Biochemist: Our target is the protein with UniProt accession B0R6T4, or possibly one domain of it. Its sequence is: MARFGVDEAGKGPVLGSMFAAAVAGDPAAVPDGVADSKRLSADRRAELDDRVRASMRVGVAEVPVDRIDDPETDMNTLTVAAQADALGRVVADGMAGYVDAGDVNEQRFGRRVANRVAADVAVTAEHGADDEYDLVAAASIVAKVARDAHVDALAAAFDADIGSGYPSDSTTREFLAAYVREHGELPECARASWQTSRDALGAAEQSALDEF

The starting binder is an antibody Fv: VH: EVQLVESGGGLVKPGGSLRLSCAASGFTFSNAWMSWVRQAPGKGLEWVGRIKSKTDGGTTDYAAPVQGRFTISRDDSKNTLYLQMNSLKTEDTAVYYCTTDYGDYEWYFDLWGQGTLVTVSS VL: DVQMTQSPSSLSASVGDRVTITCRASQSISSYLSWYQQRPGKAPNLLIYDASSLESGVPSRFSGSGSGTDFTLTISTLQPEDFATYYCQQSYSTPLTFGQGTKVEIK

Computed backbone of the complex, before any changes:
């Protein structure tokens, strides 16, 4: 009996895209080991991602920085849209499944996701769904692997250690500060609407004024 | 069984040094980002610092009050996190917890040890 | 640094009451907010992550809401085991910071 699970990764970083992933198929075909996704190495996650893609249908949606910085939307709305986009790539009419709820009101979040999917699907949204449902845990792995690959590609593009891309990562903040100091602007991969980005610009402006 | 167990707390005079240990079991310690959080008697929680997994660079960050005096390190072969505390002050008196924010970059603390008491007093 | 302010500092309530605790950040932290419960003499336990997601094993009477600067923890029907101190914590940027705590006491 085919079902689906949906999750996202990269909602909070200051650098790079957010990703949503949907996994569809027989729950019995989900590879062993997906339930411990929080405790997996990057290499182990990549191995499980390969196995999930080999045995299941997979959809991935990317939300790039320019969408994230658009003042006409917010992260909750973008999460709904990303999950719905990923889900729409893998479902057919009559399918049912679980999504990890990105909003306090689980029922509302589920309805918003379902309303954006063209197929007639039954969406149940729950907090912590990746801990309870193997298909959602598999989607979490796929989303995290997509995010990891994206961060690796950014680091390669800038020929720099950019860290994890999260505001709490000092390597990420050091990258931002150095880039702004050298170029006078944020790197394209930085979410300009994040406080971390505004702080990097402010610090560089103050340093320039102090030199005068 | 998944657990973190702190040790090494005790009484020390101001200006002294102390090394805390945190033994981890039941999970892949080498993948985890580890933190120290402290709580002064009758007071709230205060983040002390963290260390990333070696895969993610092995780097550390510290809260301002302890910067330059405290050093976090890890020994993945022994599944052990350390906190070296130097130039101790009376305001460092607290229960010290080791915690993990286990590799998902979301920085919440889903596993805590039982804590070890450090008392800095004349 | 992001400063977290909890309200109230303490409250008295009876078993069965609805309890609401608020947390305000000094700047937007998006949804990077977690809630912890600490019973006397024990280590904290994670209740809520990402502002509204329940940690595995946490009873459904606990719920979290909010984004940006204003966040709420609600206990819909207070149970005897819920008498504890509750902390919010932001994970948006270092230093990671906690609210000062809210003690929930039996009336």
């Amino acid at each position: 009996m085919a079902r689906f699970g949906v999750d996202e990764a990269g909602k909070g970083p200051v650098l790079g895209s957010m990703f949503a992933a949907a996994v569809a198929g027989d729950p019995a075909a989900v590879p062993d080991g997906v339930a411990d996704s929080k405790r997996l190495s990057a290499d182990r996650r990549a191995e499980l991602d390969d196995r999930v893609r080999a045995s299941m249908r997979v959809g991935v949606a990317e939300v790039p920085v320019d969408r994230i910085d658009d003042p006409e939307t917010d992260m909750n709305t973008l999460t709904v849209a990303a999950q719905a986009d990923a889900l729409g790539r893998v479902v057919a009419d009559g399918m049912a499944g679980y999504v990890d709820a990105g909003d306090v009101n689980e029922q509302r979040f589920g309805r918003r996701v379902a309303n954006r999917v063209a197929a007639d699907v039954a969406v149940t949204a729950e907090h912590g769904a990746d801990d309870e449902y193997d298909l959602v845990a598999a989607a979490s792995i796929v989303a995290k692997v997509a995010r990891d690959a994206h961060v690796d590609a950014l680091a390669a593009a800038f020929d720099a250690d950019i860290g994890s891309g999260y505001p709490s990562d000092s390597t990420t903040r050091e990258f931002l500060a150095a880039y702004v100091r050298e170029h006078g602007e944020l790197p394209e991969c930085a979410r300009a609407s994040w406080q971390t980005s505004r702080d990097a610009l402010g610090a560089a402006e103050q340093s320039a004024l102090d030199e005068f | 069984e998944v657990q973190l167990v702190e040790s090494g707390g005790g009484l020390v005079k101001p200006g002294g040094s102390l090394r805390l240990s945190c033994a981890a079991s039941g999970f892949t310690f080498s993948n985890a980002w580890m933190s120290w959080v402290r709580q002064a008697p009758g007071k709230g929680l205060e983040w002390v610092g963290r260390i990333k997994s070696k895969t993610d660079g092995g780097t550390t960050d510290y809260a301002a009050p302890v910067q330059g005096r405290f050093t976090i390190s890890r020994d993945d072969s022994k599944n052990t996190l350390y906190l070296q505390m130097n130039s101790l002050k009376t305001e460092d008196t607290a229960v010290y917890y080791c915690t993990t924010d286990y590799g998902d970059y979301e920085w919440y603390f889903d596993l805590w040890g039982q804590g070890t008491l450090v008392t800095v007093s004349s | 640094d992001v400063q977290m302010t909890q309200s109230p500092s303490s409250l008295s309530a009876s078993v069965g009451d609805r309890v609401t605790i608020t947390c305000r950040a000094s700047q937007s932290i998006s949804s990077y907010l977690s809630w912890y419960q600490q019973r006397p003499g024990k280590a904290p336990n994670l209740l809520i992550y990402d502002a509204s997601s329940l940690e595995s094993g946490v009873p459904s009477r606990f719920s979290g809401s909010g984004s940006g600067t204003d966040f709420t923890l609600t206990i819909s029907t207070l149970q005897p085991e819920d008498f504890a101190t509750y902390y919010c914590q932001q994970s948006y940027s270092t230093p990671l910071t906690f609210g000062q705590g809210t003690k929930v006491e039996i009336k």

Which site are we looking at?

Structural biologist: A largely polar surface of the target, with acidic E8, D74, D100 and D103, basic K11, R108, R111 and R112, and hydrophobic M75, V104 and W194. Binder residues carry a VH or VL label, and are numbered sequentially along each chain rather than by an antibody scheme. All structures and outcomes here are computed, from predicted complexes scored at the interface, and none is measured.

Biochemist: What does VH N31D do?

Structural biologist: It is computed to be neutral, faring as poorly as the start. Neither antibody can be placed reliably on the target, so there are no contacts to interpret. The start remains the running best.

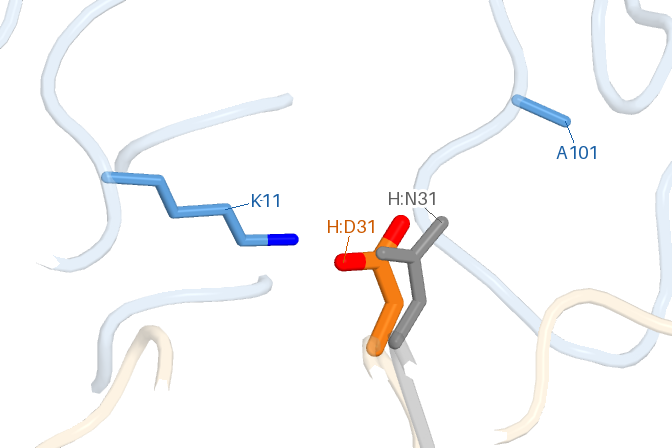
VH N31D near target K11 and A101, with the old binder laid onto the new pose, the old side chain gray, the new one orange and target residues blue. Here and below, any dashes link polar atoms that lie close in one sampled model; only those that persist from model to model count as bonds in the text.

Biochemist: And VH D110Y?

Structural biologist: This mutant is equally poor by the score. Exchanging an acid for an aromatic ring in CDR-H3 leaves the binding mode unsettled, and we keep the start.

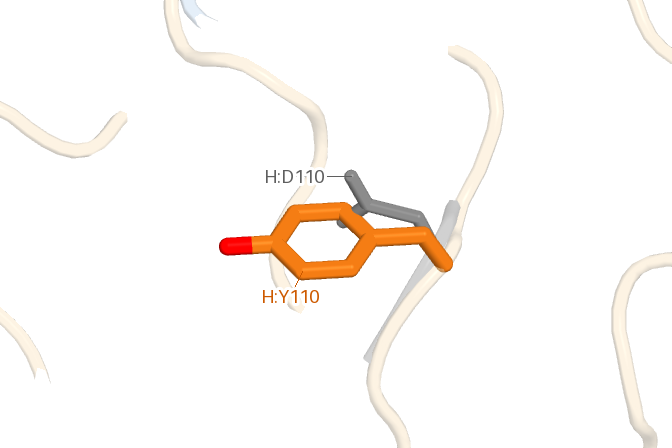
VH D110Y, with the old binder overlaid on the new pose and no target residue close enough to draw.

Biochemist: What about VH T55Y + VL Y92N?

Structural biologist: The pair is predicted to improve binding greatly and becomes the running best. A well-defined complex emerges, with VH Y55 in CDR-H2 nestled against target K11, G12, M75 and W194, and its backbone hydrogen-bonded to that tryptophan. A broad ring plausibly covers this patch better than a small threonine. VL N92 in CDR-L3 makes no consistent contact, but the mutations arrive together, so neither gets sole credit.

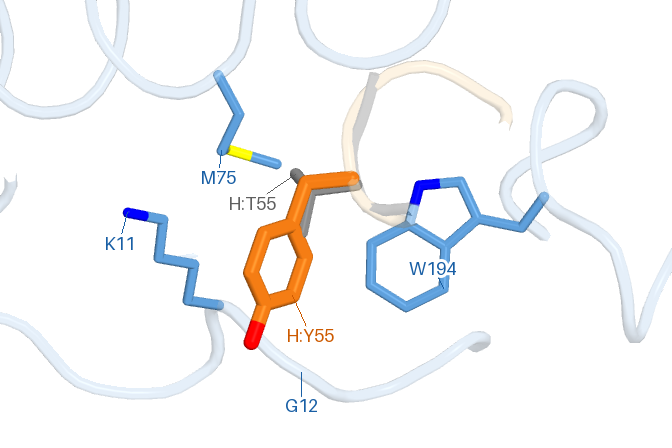
VH T55Y beside target K11, G12, M75 and W194, with the old binder overlaid on the new pose.

Biochemist: How does VH N31D + VH G103Y fare?

Structural biologist: It is far inferior by the score and is dropped. In the running best, VH N31 in CDR-H1 hydrogen-bonds to target K11 and, through its backbone, to target N76, while VH G103 in CDR-H3 grazes target D74. The mutant has no dependable placement, so its contacts cannot tell us why.

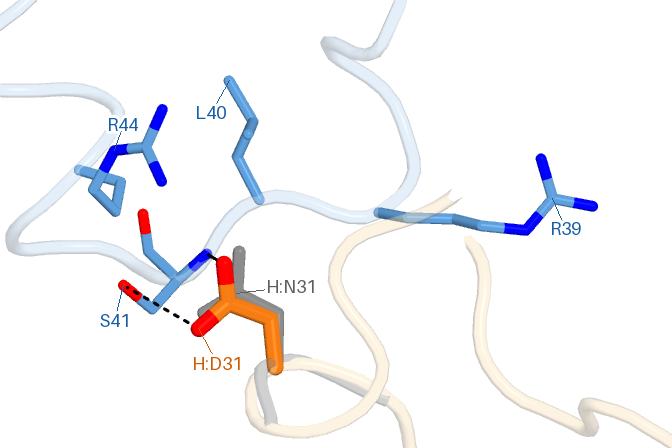
VH N31D near target R39, L40, S41 and R44, with the old binder overlaid on the new pose.

Biochemist: What happens with VH T28R + VH E106G?

Structural biologist: These are predicted to impair binding severely, and neither is kept. Beforehand, VH T28 in CDR-H1 has no stable partner and VH E106 in CDR-H3 only brushes target R112. Afterward the whole pose is uncertain, a loss those sparse contacts don't explain.

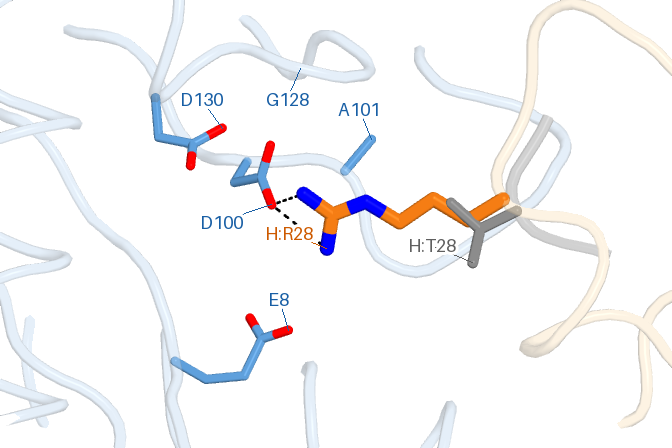
VH T28R with target E8, D100, A101, G128 and D130.

Biochemist: And VH Y55T + VH D56Y + VL N92Y?

Structural biologist: That is computed to be highly unfavorable, so the running best stands. It reverses the pair that established the pose and also replaces VH D56, which rests against target D74 and M75 and hydrogen-bonds to the methionine's backbone. The complex is again ill defined. The reversals could suffice to explain this, so VH D56Y cannot be judged separately.

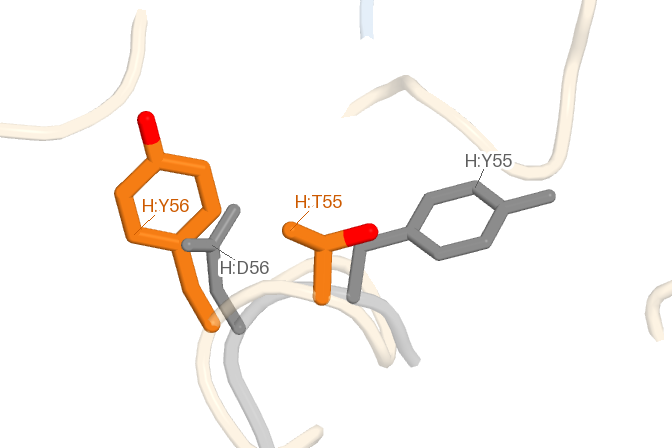
VH Y55T + VH D56Y, with the old binder overlaid on the new pose and no target residue near enough to show.

Biochemist: What does VH N31D + VH L111Y give?

Structural biologist: A mutant that is inferior by the score and is set aside. VH D31 forms a salt bridge with target K11 in place of the hydrogen bonds to target K11 and N76. In CDR-H3, VH Y111 lies against target V104 and N105, where leucine only skims the valine. Elsewhere, VL Y49 gains contact with target R111, and VL S56 loses its hydrogen bond to target Q107. The lost bonds may outweigh the gains.

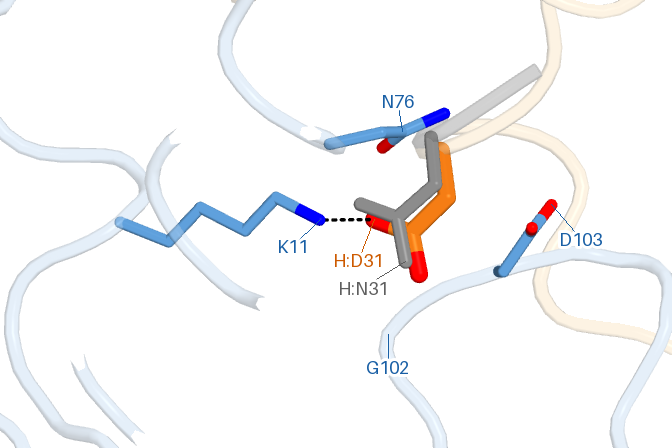
VH N31D with target K11, N76, G102 and D103.

Biochemist: How about VH T28R alone?

Structural biologist: It is predicted to diminish binding and is not retained. Unlike threonine, the arginine reaches the target, forming salt bridges with its D100 and D130. Other contacts appear too, but VH D56 no longer packs against target M75, and the bond from VL S56 to target Q107 goes. Reaching those acids may come at a cost across the interface.

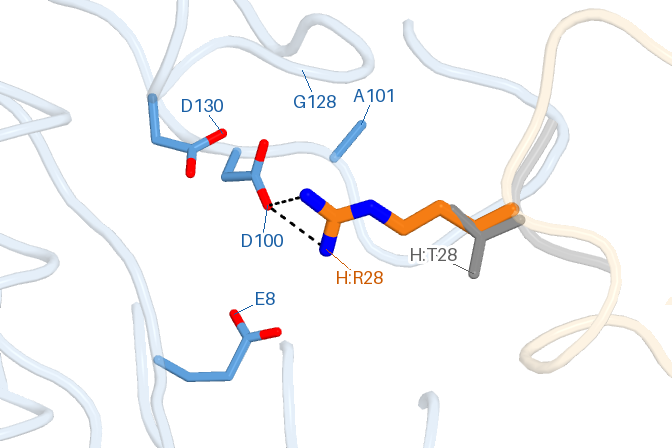
VH T28R among target E8, D100, A101, G128 and D130.

Biochemist: And VH G103R + VH L111Y?

Structural biologist: This pair is computed to be favorable and becomes the running best. VH R103 lies along target D74 and forms a salt bridge with it, which glycine cannot do. VH Y111 again covers target V104 and N105. Both add plausible contacts, though the same tyrosine also appears in an inferior mutant, so its own worth is unclear.

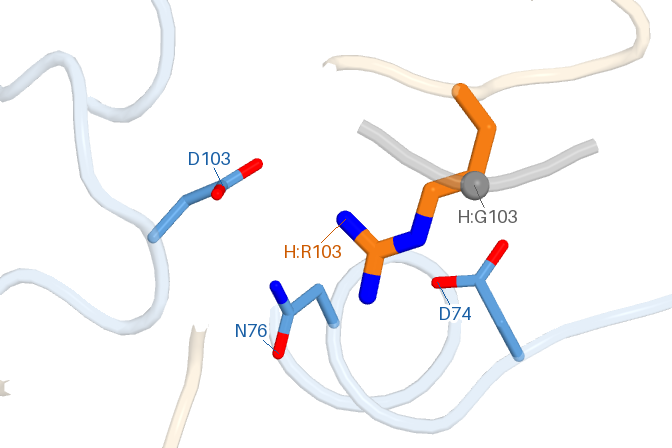
VH G103R with target D74, N76 and D103.

Biochemist: What comes of VH N31D + VH R103Y + VH Y105E?

Structural biologist: Together they are predicted to boost binding, and all are carried forward. VH D31 turns the hydrogen bond with target K11 into a salt bridge, this time keeping its backbone bond to target N76. VH Y103 gives up the salt bridge to target D74 but stays against it and hydrogen-bonds to target N76. VH position 105 loses a glancing contact with target E72. The gains apparently outweigh VH F27 leaving target H127 and VH D104 nearing the like-charged target D74. VH D31 and VH Y103 fare badly together earlier, so background seems to matter.

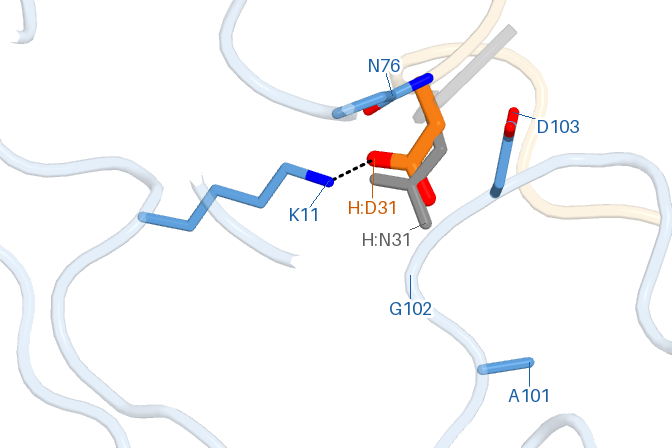
VH N31D beside target K11, N76, A101, G102 and D103.

Biochemist: What does VH Y103R do here?

Structural biologist: It is inferior by the score, so tyrosine stays. Arginine makes salt bridges with target D74 and D103, but the hydrogen bond to target N76 disappears, as does one between VL Y49 and target R111. In this background, tyrosine's fit seems more valuable than extra charge pairing.

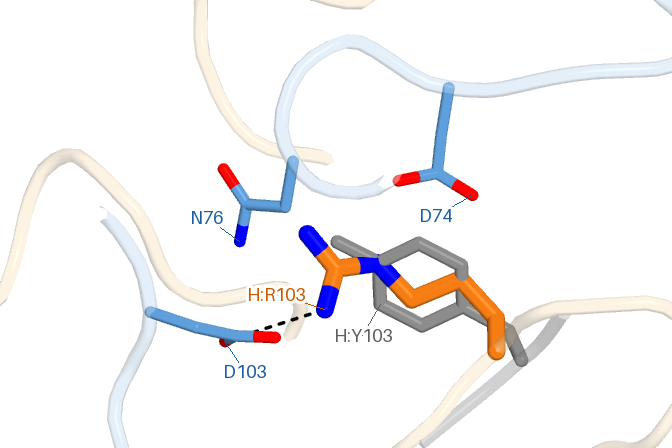
VH Y103R with target D74, N76 and D103.

Biochemist: And VH D104T?

Structural biologist: This CDR-H3 mutation is predicted to impair binding and is dropped. Threonine removes the repulsion with target D74 and hydrogen-bonds to it, but sacrifices the salt bridge to target R112. Backbone bonds from VH D31 to target N76 and from VH G57 to target R198 also vanish. The aspartate's pairing probably repays its awkward neighbor.

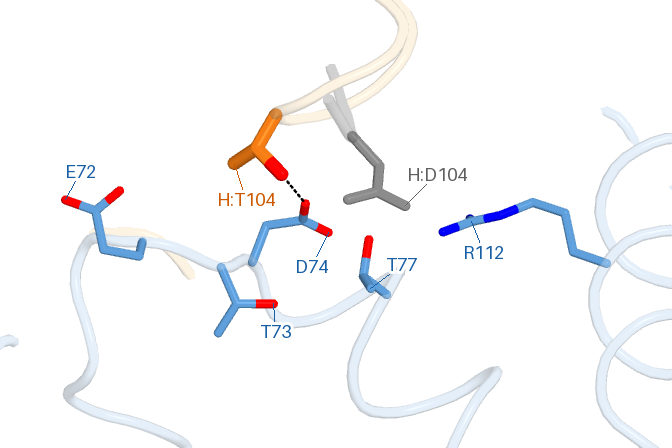
VH D104T with target E72, T73, D74, T77 and R112.

Biochemist: How does VH T28R + VH Y102W + VL Y32A compare?

Structural biologist: It is probably inferior by the score, and the running best holds. VH R28 pairs with target E8 but approaches the positive target K11. In CDR-H3, VH W102 still leans on target R108 and R112, yet lacks tyrosine's hydrogen bond to the latter, which may be the cost. VL position 32 has no lasting contact either way.

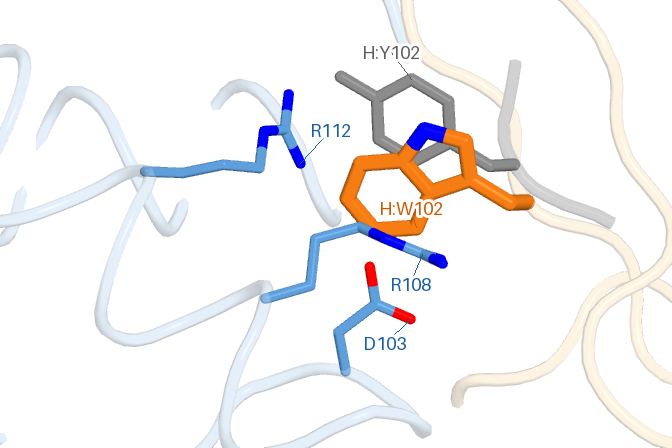
VH Y102W with target D103, R108 and R112.

Biochemist: What about VH T28R + VH Y103R + VL T94F?

Structural biologist: This mutant is slightly superior by the score and becomes the running best. VH R28 bridges to target E8 and D100, despite target K11 nearby. VH R103 merely grazes target D74 and T77, losing tyrosine's bond to target N76, and VL position 94 in CDR-L3 remains unengaged. The new salt bridges may offset that loss, but each VH mutation is unfavorable when tried alone, so the credit cannot be assigned.

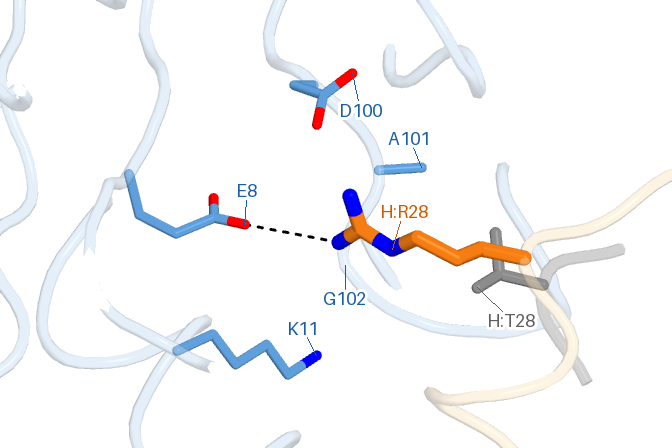
VH T28R with target E8, K11, D100, A101 and G102.

Biochemist: And VH E106G + VH W107Y + VL S28G?

Structural biologist: The set is computed to be unfavorable, with some doubt, and is not kept. None of these positions engages the target consistently, before or after. Any effect is presumably indirect: VH Y102 loses its packing against target R112, and VL S56 its bond to target Q107.

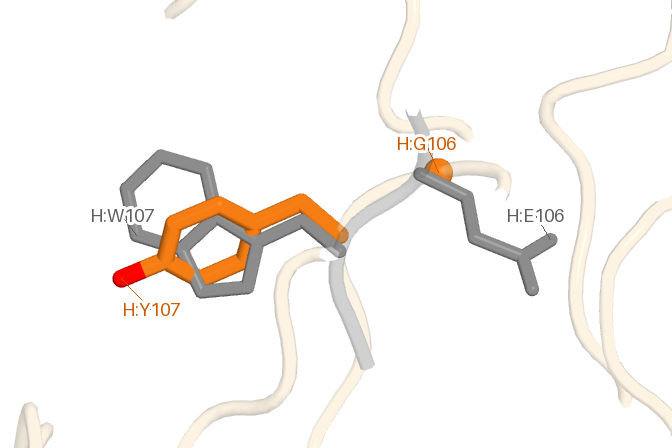
VH E106G + VH W107Y, with no target residue close enough to draw.

Biochemist: What does VH G58E + VH Y102W + VL S28G do?

Structural biologist: It is predicted to diminish binding, leaving the running best in place. VH position 58 and VL position 28 have no steady partners in either form. VH W102 adds contact with target D103 but again lacks the hydrogen bond to target R112, and VH T100 comes away from target V104. That suggests tyrosine's hydroxyl matters, though tryptophan is never tried alone.

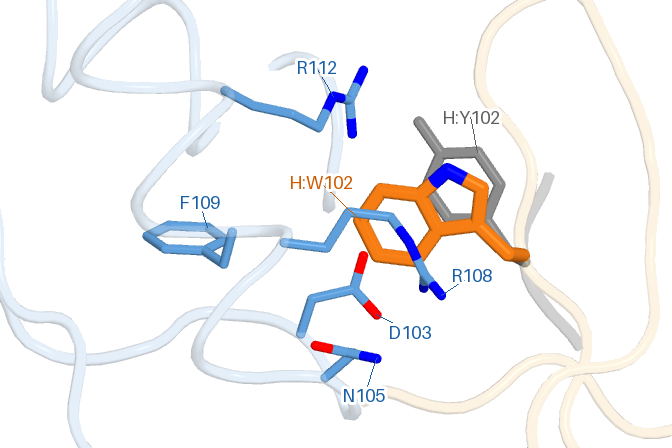
VH Y102W among target D103, N105, R108, F109 and R112.

Biochemist: And VL S28G alone?

Structural biologist: It is about level by the score and is not adopted. Neither residue at this CDR-L1 position holds on to the target, although the salt bridge from VH R28 to target D100 is lost. The preceding setbacks therefore more likely stem from their VH mutations.

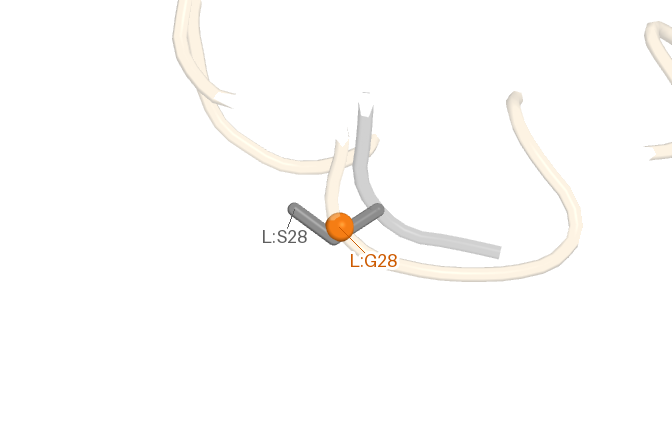
VL S28G, with no target residue near enough to show.

Biochemist: Which design is best overall?

Structural biologist: The one carrying VH T28R + VH N31D + VH T55Y + VH G103R + VH Y105E + VH L111Y + VL Y92N + VL T94F. It is far superior to the start by the score, with a confidently predicted interface. Its sequence is: VH: EVQLVESGGGLVKPGGSLRLSCAASGFRFSDAWMSWVRQAPGKGLEWVGRIKSKYDGGTTDYAAPVQGRFTISRDDSKNTLYLQMNSLKTEDTAVYYCTTDYRDEEWYFDYWGQGTLVTVSS VL: DVQMTQSPSSLSASVGDRVTITCRASQSISSYLSWYQQRPGKAPNLLIYDASSLESGVPSRFSGSGSGTDFTLTISTLQPEDFATYYCQQSNSFPLTFGQGTKVEIK

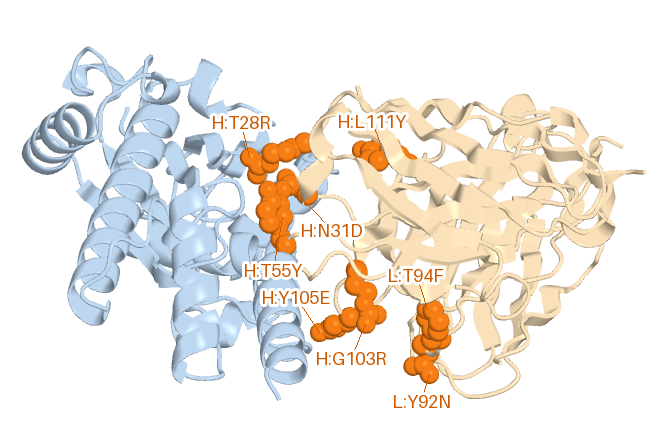
The whole final complex, with the target pale blue, the binder pale orange and side chains that differ from the start as orange spheres.

Biochemist: So what does this target want from a binder?

Structural biologist: The predictions favor an interface carried mainly by VH, with tyrosines providing much of the packing: VH Y55 on the patch around target M75 and W194, VH Y102 against target R108 and R112, and VH Y111 over target V104 and N105. Around them, they favor complementary charges: acids at VH 31, 104 and 110 for target K11, R112 and R108 respectively and, in some backgrounds, arginine at VH 28 for target E8 and D100. VH 103 accepts tyrosine or arginine, with tyrosine ahead in the direct comparison. Polar VL Y49, E55 and S56 add hydrogen bonds to target R111, N105 and Q107.

They argue against undoing VH T55Y + VL Y92N, against threonine at VH 104, and probably against tryptophan at VH 102. They also caution against counting on a new salt bridge by itself, since several mutants gain one, shed existing hydrogen bonds and are predicted to bind less well.